Binding this site on a KOW domain-containing protein from Burkholderiaceae poses a mixed chemical problem. Nonpolar side chains lie among polar loops and exposed backbone, so a binder has to cover greasy surface while compensating the polar groups it strips of water.

Target sequence: MASKSGDEVKVGDTLIVGFNGGIAQVKALRPYQGQLLELMGEGTQIASFHGTPAEMTLCAKSVFNVA

Starting minibinder: MSLLERYGVDLRRPQQVVRYRGVEIRIQRIRDADGNPWIAIVPRFPPELLIDPDDNGDVALQIPLSASESEFDADLALAEALIDRVADQ

This is the structural model for those sequences.
Amino acid sequence: MASKSGDEVKVGDTLIVGFNGGIAQVKALRPYQGQLLELMGEGTQIASFHGTPAEMTLCAKSVFNVA
Amino acid sequence: MSLLERYGVDLRRPQQVVRYRGVEIRIQRIRDADGNPWIAIVPRFPPELLIDPDDNGDVALQIPLSASESEFDADLALAEALIDRVADQ
Repeated sequence: MASKSGDEVKVGDTLIVGFNGGIAQVKALRPYQGQLLELMGEGTQIASFHGTPAEMTLCAKSVFNVA
Repeated sequence: MSLLERYGVDLRRPQQVVRYRGVEIRIQRIRDADGNPWIAIVPRFPPELLIDPDDNGDVALQIPLSASESEFDADLALAEALIDRVADQ
């Protein structure tokens, strides 16, 4: 099982997004441009997913499980 | 002393909440597709502090349970720094 930093996640990657171990495939990515950018790191992205309305901010300084 | 010790965090609990400057940090176990345990660390900002439309989604920090103590501390420190930025604005 691979992991990626938040800035390395791509459209089509499958991430763990839910409390019950739910997985969702990244539908779209856009750059995070909010007040927390310098703390989370350049390249931080906001992900939307197929099959759910939830969005997740992919902090560039964090790793994410990618299936 | 690590931040895990300062907060009294037990990574075996399925869910727990700690507070920093009045803001909850939710810490919970999740599992990947292979069943391997991870930890999600989610600061829960009061909505009155989130004026930016990009802050409508969750900021989740994820880390495998197998990670080192210093890696866990780094994620907790980042959560504190995010709270500081929001609270100090």

All structures here are predicted, and every statement about binding is computed from them rather than measured.

At the start, the binder's second helix lies against target L36, L39 and M40. Its second and third strands cover target I16, F19 and V63 to N65, its fourth strand runs beside target T57, and an aspartate-rich loop meets target Y32 to Q35. Each trial alters the best design so far, called the reference.

## Trial 1: Positions 85 and 86

Carrying R85->N and V86->A, the binder is predicted to attach to the target less firmly. Both positions lie in the second helix. N85 still meets target L36 and L39, as arginine does, but A86 only grazes target Q35 and L36, whereas valine rests against L36. Thinner cover of that leucine may be the cost, though the substitutions are not tested separately. The starting design remains the reference.

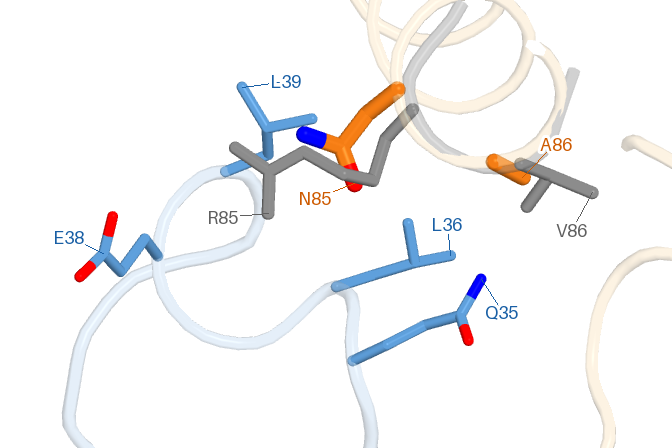
R85->N and V86->A, with old side chains gray, new ones orange, and target Q35, L36, E38 and L39 blue. In every panel, a dashed line is a polar contact in that particular model; the text counts only contacts that most of the models share.

## Trial 2: Position 45

Engineered into the reference, F45->Y roughly preserves predicted binding. This loop phenylalanine has no consistent target contact, and tyrosine only brushes target L36, so the added hydroxyl seems to offer little. F45 stays.

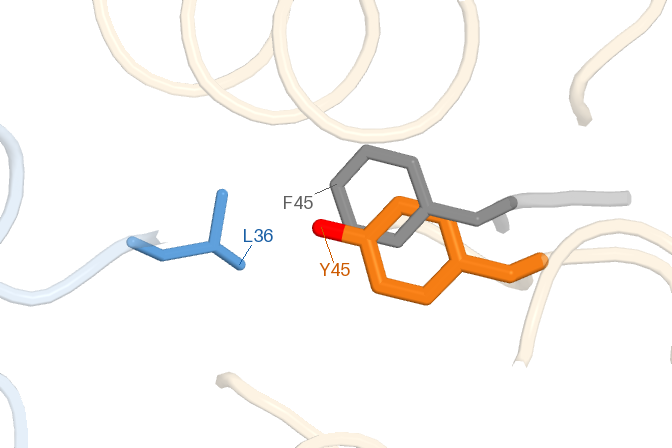
F45->Y beside target L36.

## Trial 3: Positions 52 and 78

The binder bearing D52->M and L78->I is expected to engage the target less tightly than the reference does. In the loop, methionine touches target Q35 but gives up aspartate's hydrogen bond to its backbone. In the second helix, position 78 trades target L39 for target K61. Either change could be responsible, and neither is kept.

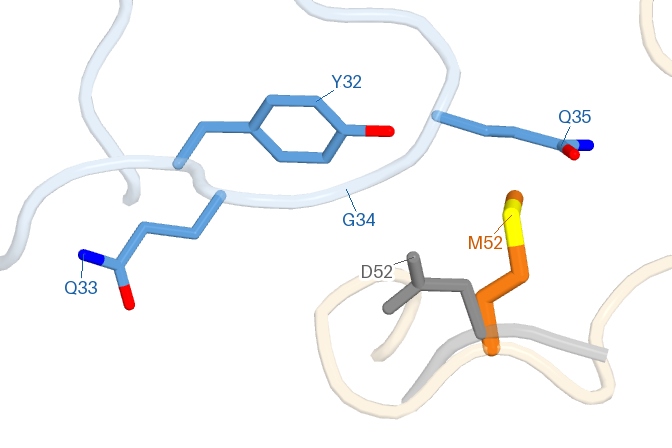
D52->M beside target Y32, Q33, G34 and Q35.

## Trial 4: Position 85

Carrying R85->A, the binder is predicted to attach about as firmly as before. Arginine lies against target L36 and L39, which alanine scarcely reaches, so the long side chain appears dispensable. This points toward V86->A as the problem in trial 1, although asparagine need not behave like alanine. R85 stays.

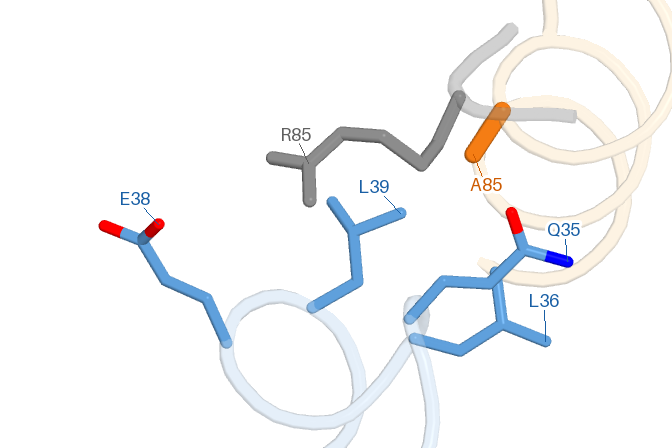
R85->A with target Q35, L36, E38 and L39.

## Trial 5: Position 82

Introduced into the reference, L82->F leaves modelled binding about the same. From the second helix, both side chains contact target L36, L39 and M40. This nonpolar patch seems to accept an aromatic ring without rewarding it, and leucine is retained.

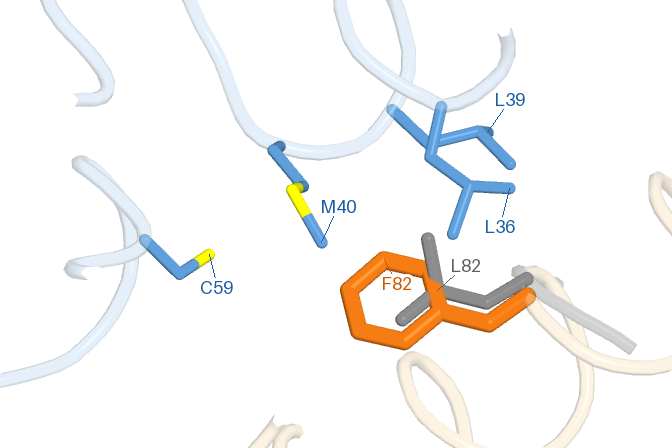
L82->F with target L36, L39, M40 and C59.

## Trial 6: Position 28

The binder bearing Q28->D is predicted to engage the target more tightly than the reference does. On the second strand, glutamine touches target F19, while aspartate has no stable partner, so local contacts do not explain the gain. The effect may be indirect: hydrogen bonds appear from binder D54 to the target G34 backbone and from binder Q62 to target N65, while binder D32 loses its bond to that asparagine. This design becomes the reference.

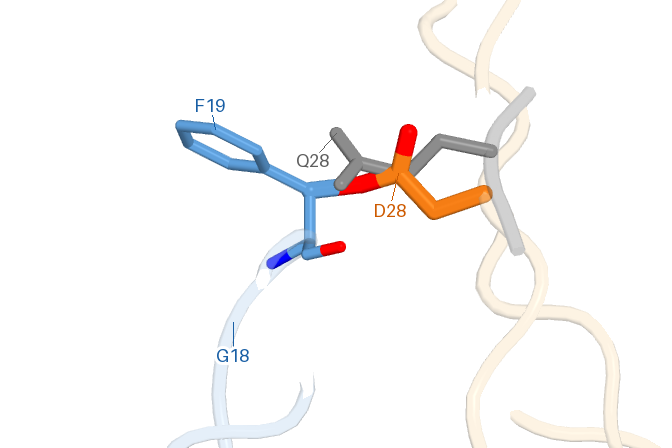
Q28->D near target G18 and F19.

## Trial 7: Position 56

Carrying N56->T, the binder is expected to attach more firmly. The loop asparagine makes no lasting target contact, whereas threonine hydrogen-bonds to target E55. Its hydroxyl probably puts an idle position to use, and its branched side chain may also steady the loop. T56 joins D28 in the reference.

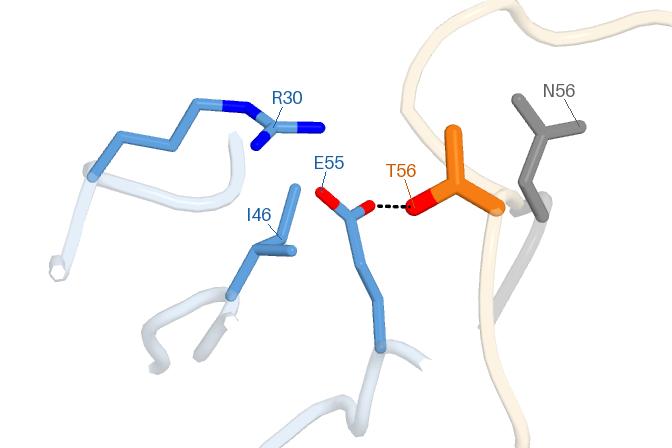
N56->T with target R30, I46 and E55.

## Trial 8: Positions 38 and 62

Engineered into the reference, W38->V and Q62->H greatly loosen predicted binding. On the third strand, tryptophan covers target V63 and N65, while valine hardly reaches N65. On the fourth, histidine keeps the main-chain bond to target S62 and touches target F64, but loses glutamine's hydrogen bonds to target N65 and the target I16 backbone. Lost surface and lost polar pairing may both contribute. The pair is dropped.

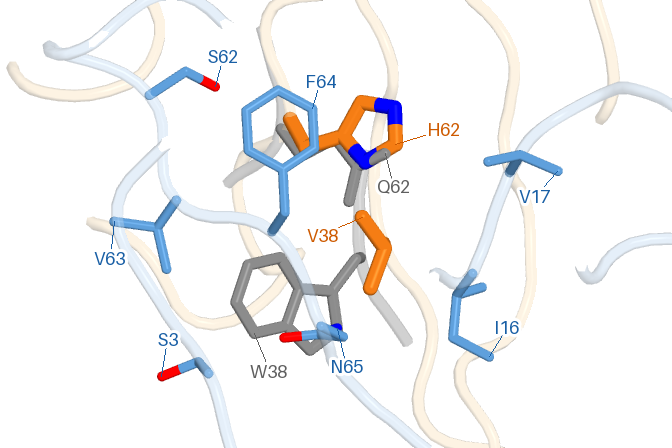
W38->V and Q62->H with target I16, S62, V63, F64 and N65.

## Trial 9: Positions 58 and 60

The binder bearing D58->L and A60->G is predicted to engage the target far more tightly than the reference does. Both positions lie on the fourth strand. Leucine keeps the backbone pairing with target T57 and adds nonpolar contact with target M56. Alanine only skims the target, whereas glycine forms its own backbone hydrogen bond with target T57.

Plausibly, leucine suits a neighboring methionine better than a carboxylate does, and removing a methyl group lets the strands approach. The credit cannot be divided, and both substitutions enter the reference.

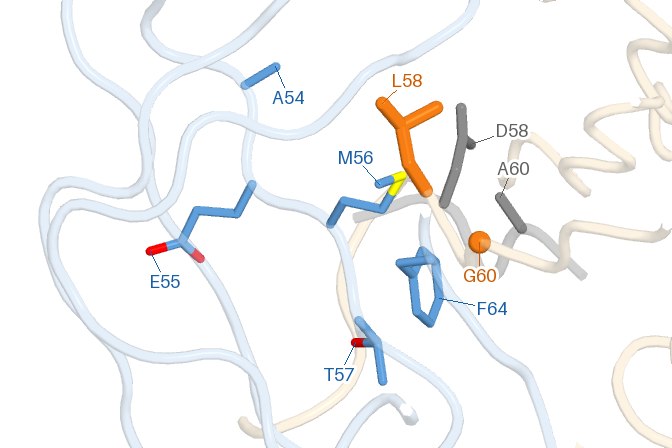
D58->L and A60->G with target E55, M56, T57 and F64.

## Trial 10: Positions 53 and 89

Carrying P53->A and Q89->M, the binder is expected to attach far less firmly. At the C terminus, methionine touches target Q35 but cannot reproduce glutamine's hydrogen bond to it. Neither residue at loop position 53 has a regular target contact, yet neighboring binder D54 loses its bond to the target G34 backbone, which suggests a disturbed loop. Either substitution could matter, and both are discarded.

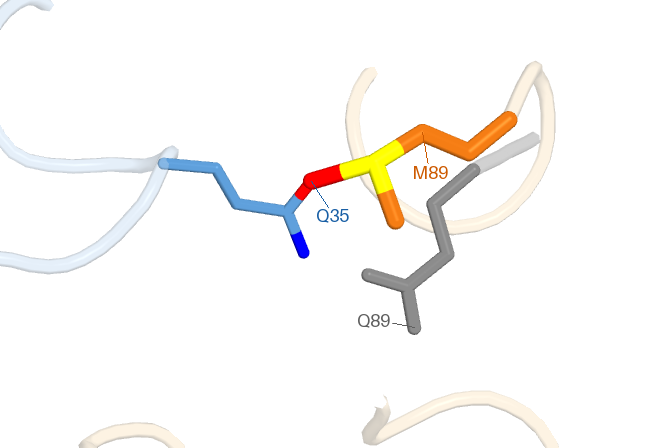
Q89->M beside target Q35.

## Trial 11: Position 53

Placed in the reference, P53->W sharply loosens modelled binding. Tryptophan adds only a glancing contact with target Q35, and binder D54 no longer nestles against target Q33. Proline restricts backbone rotation, so it may shape this loop without touching the target, an inference that also fits trial 10. P53 stays.

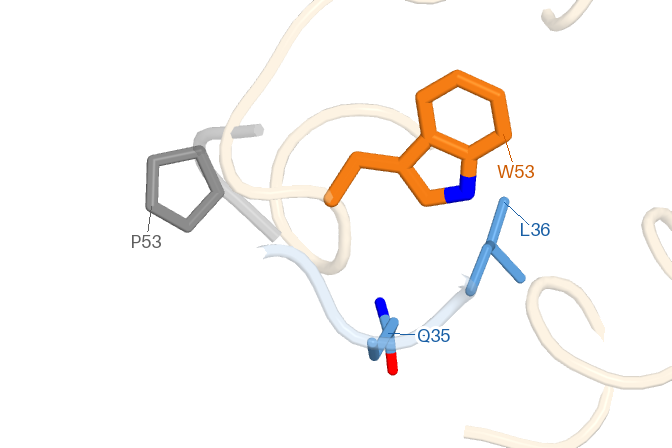
P53->W near target Q35 and L36, with the old binder laid onto the new pose.

## Trial 12: Position 42

The binder bearing V42->I is predicted to engage the target far less tightly than the reference does. Neither side chain on the third strand makes sustained target contact, so the contacts leave this result unexplained. The extra carbon might crowd the binder's own fold. Valine is retained.

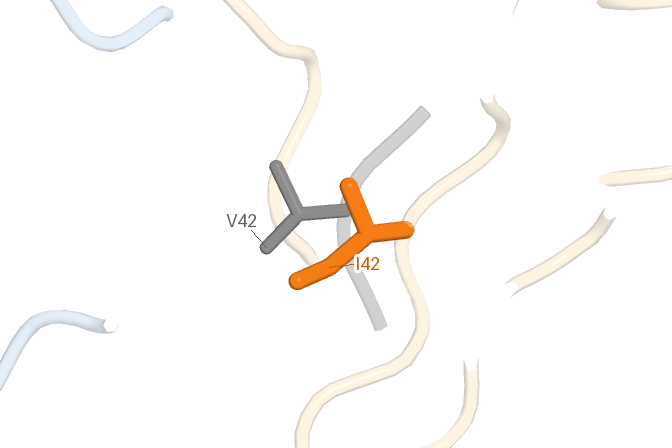
V42->I, with no target residue close enough to be drawn.

## Trial 13: Position 54

Carrying D54->G, the binder is expected to attach much less firmly. The loop aspartate fits against target Y32, Q33 and I46 and hydrogen-bonds to the backbone of target Q33 and G34. Glycine offers only a main-chain bond to target R30, and binder D55 also loses its bonds to target Y32 and Q35. D54 therefore seems both to anchor the loop and to position its neighbor, and it stays.

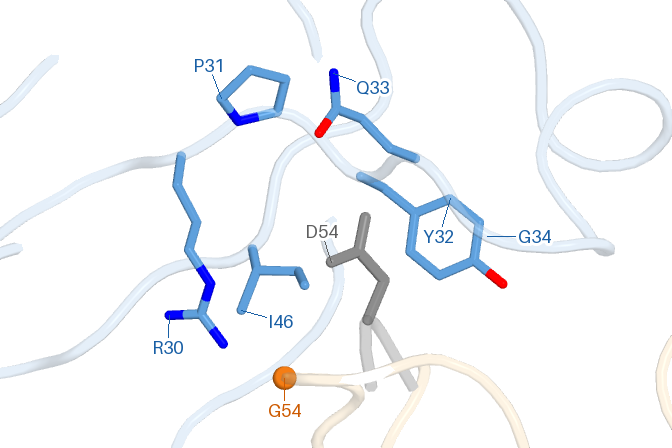
D54->G with target R30, Y32, Q33, G34 and I46.

## Trial 14: Position 40

Engineered into the reference, A40->S approximately preserves computed binding. This third-strand alanine has no persistent target contact, and serine just brushes target G18. The hydroxyl apparently fits but finds no hydrogen-bond partner on the target. The reference is unchanged.

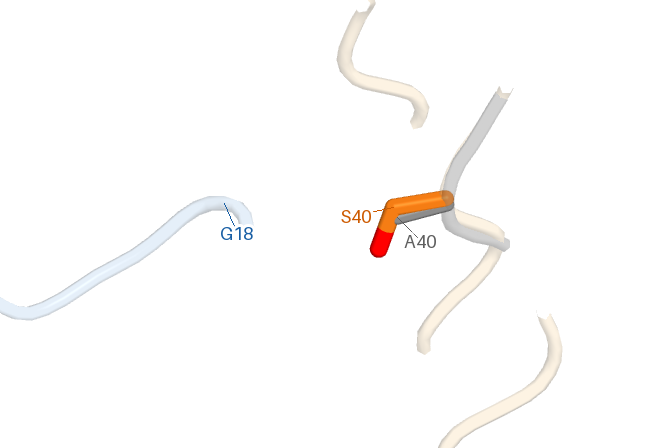
A40->S near target G18.

## Trial 15: Position 55

The binder bearing D55->E is predicted to engage the target much less tightly than the reference does. The loop aspartate hydrogen-bonds to target Y32 and Q35. Glutamate keeps the Y32 bond and leans against target Y32 and L36, but loses the Q35 bond, while binder D54 loses its bond to target G34. Since the charge is unchanged, side-chain length is the likely problem. D55 stays.

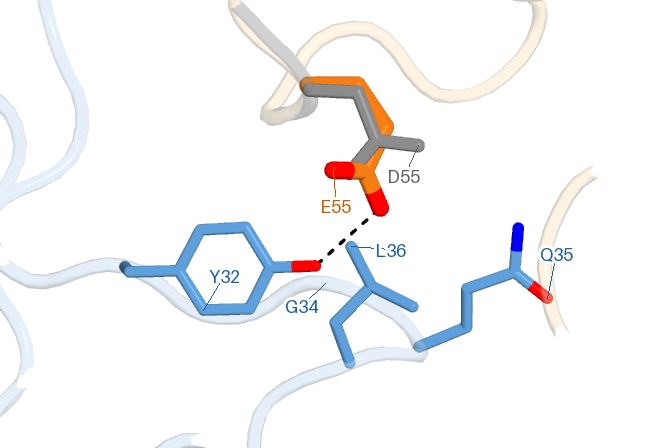
D55->E with target Y32, G34, Q35 and L36.

## Trial 16: Positions 57 and 61

Carrying G57->K and L61->M, the binder is expected to attach far less firmly. On the fourth strand, methionine keeps leucine's contact with target C59 and adds target S62. At loop position 57, neither residue holds a target contact. These direct contacts do not explain the loss, but binder D52 and D54 give up contacts with target Q35 and G34, respectively. The loop may need glycine's backbone freedom, though the paired change cannot establish this. Neither substitution is kept.

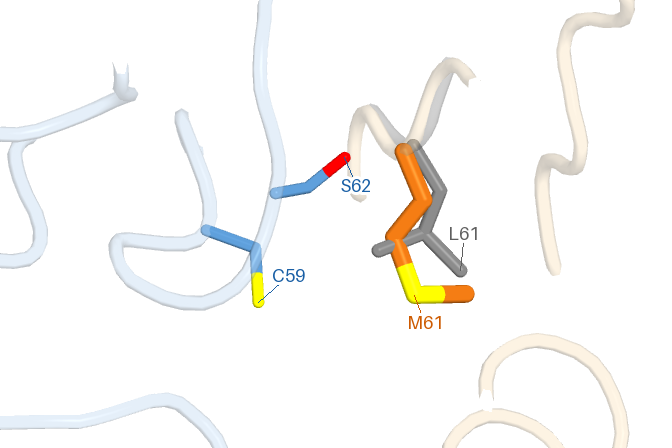
L61->M beside target C59 and S62.

## Trial 17: Position 56

Introduced into the reference, T56->K greatly weakens predicted binding. In the current reference, threonine sits against target I46 and E55 and hydrogen-bonds to target T57, including its backbone. Lysine finds no stable partner, despite the negative charge on target E55. The spot appears to suit a compact hydroxyl-bearing residue better than a long, flexible cation. T56 stays.

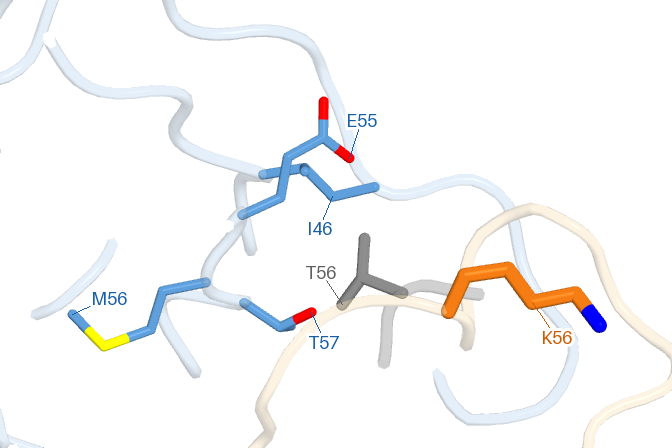
T56->K with target I46, E55, M56 and T57.

## Trial 18: Position 30

The binder bearing I30->W is predicted to engage the target far less tightly than the reference does. On the second strand, isoleucine contacts target I16 and V17, while tryptophan keeps only I16. Binder D28, D32 and W38 also lose contact with target G18, N65 and V63, respectively, as though the bulky ring props the sheet away. Isoleucine is retained.

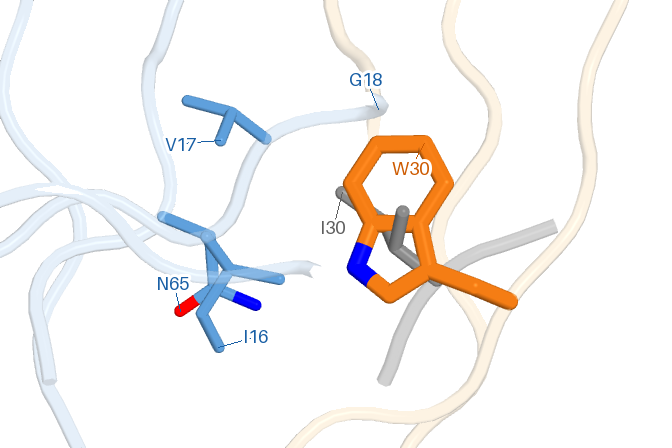
I30->W with target I16, V17, G18 and N65.

## What this target wants

The best design is that of trial 9, which carries Q28->D, N56->T, D58->L and A60->G and is predicted to bind far more tightly than the start.

Final sequence: MSLLERYGVDLRRPQQVVRYRGVEIRIDRIRDADGNPWIAIVPRFPPELLIDPDDTGLVGLQIPLSASESEFDADLALAEALIDRVADQ

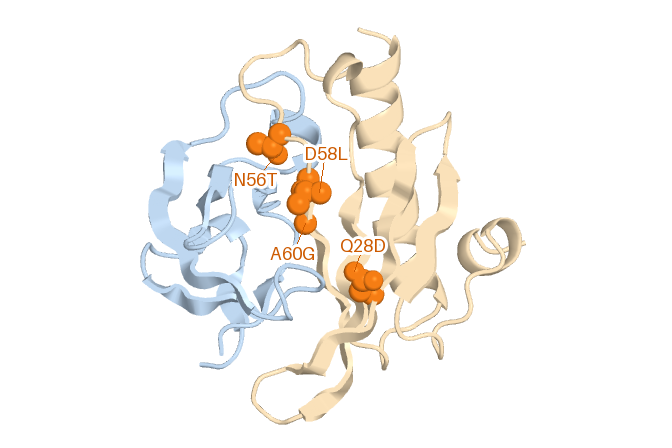
The final complex, with the target pale blue, the binder pale orange, and side chains that differ from the start as orange spheres.

The predictions favor a binder strand paired backbone to backbone with target T57, using the combination of leucine at 58, against target M56, and glycine at 60. In the preceding loop they favor short polar side chains: aspartates at 54 and 55 for target Y32 to Q35, and threonine at 56 for target T57. Binder P53 probably supports that geometry, as D52 and G57 may, although those two are changed only in pairs.

Across the binder's sheet, the models prefer aspartate at 28 and valine at 42, for unclear reasons, and a medium-sized aliphatic residue at 30. They also favor keeping the W38 and Q62 pair against target V63 to N65. The helix covering target L36, L39 and M40 is more tolerant, accepting phenylalanine at 82 or alanine at 85, though nonpolar contact from L78 and V86 may matter.

The predictions argue against adding bulk at binder positions 30, 42 or 53, removing the side chain at 54, and lengthening those at 55 or 56, even when the charge is conserved or looks complementary.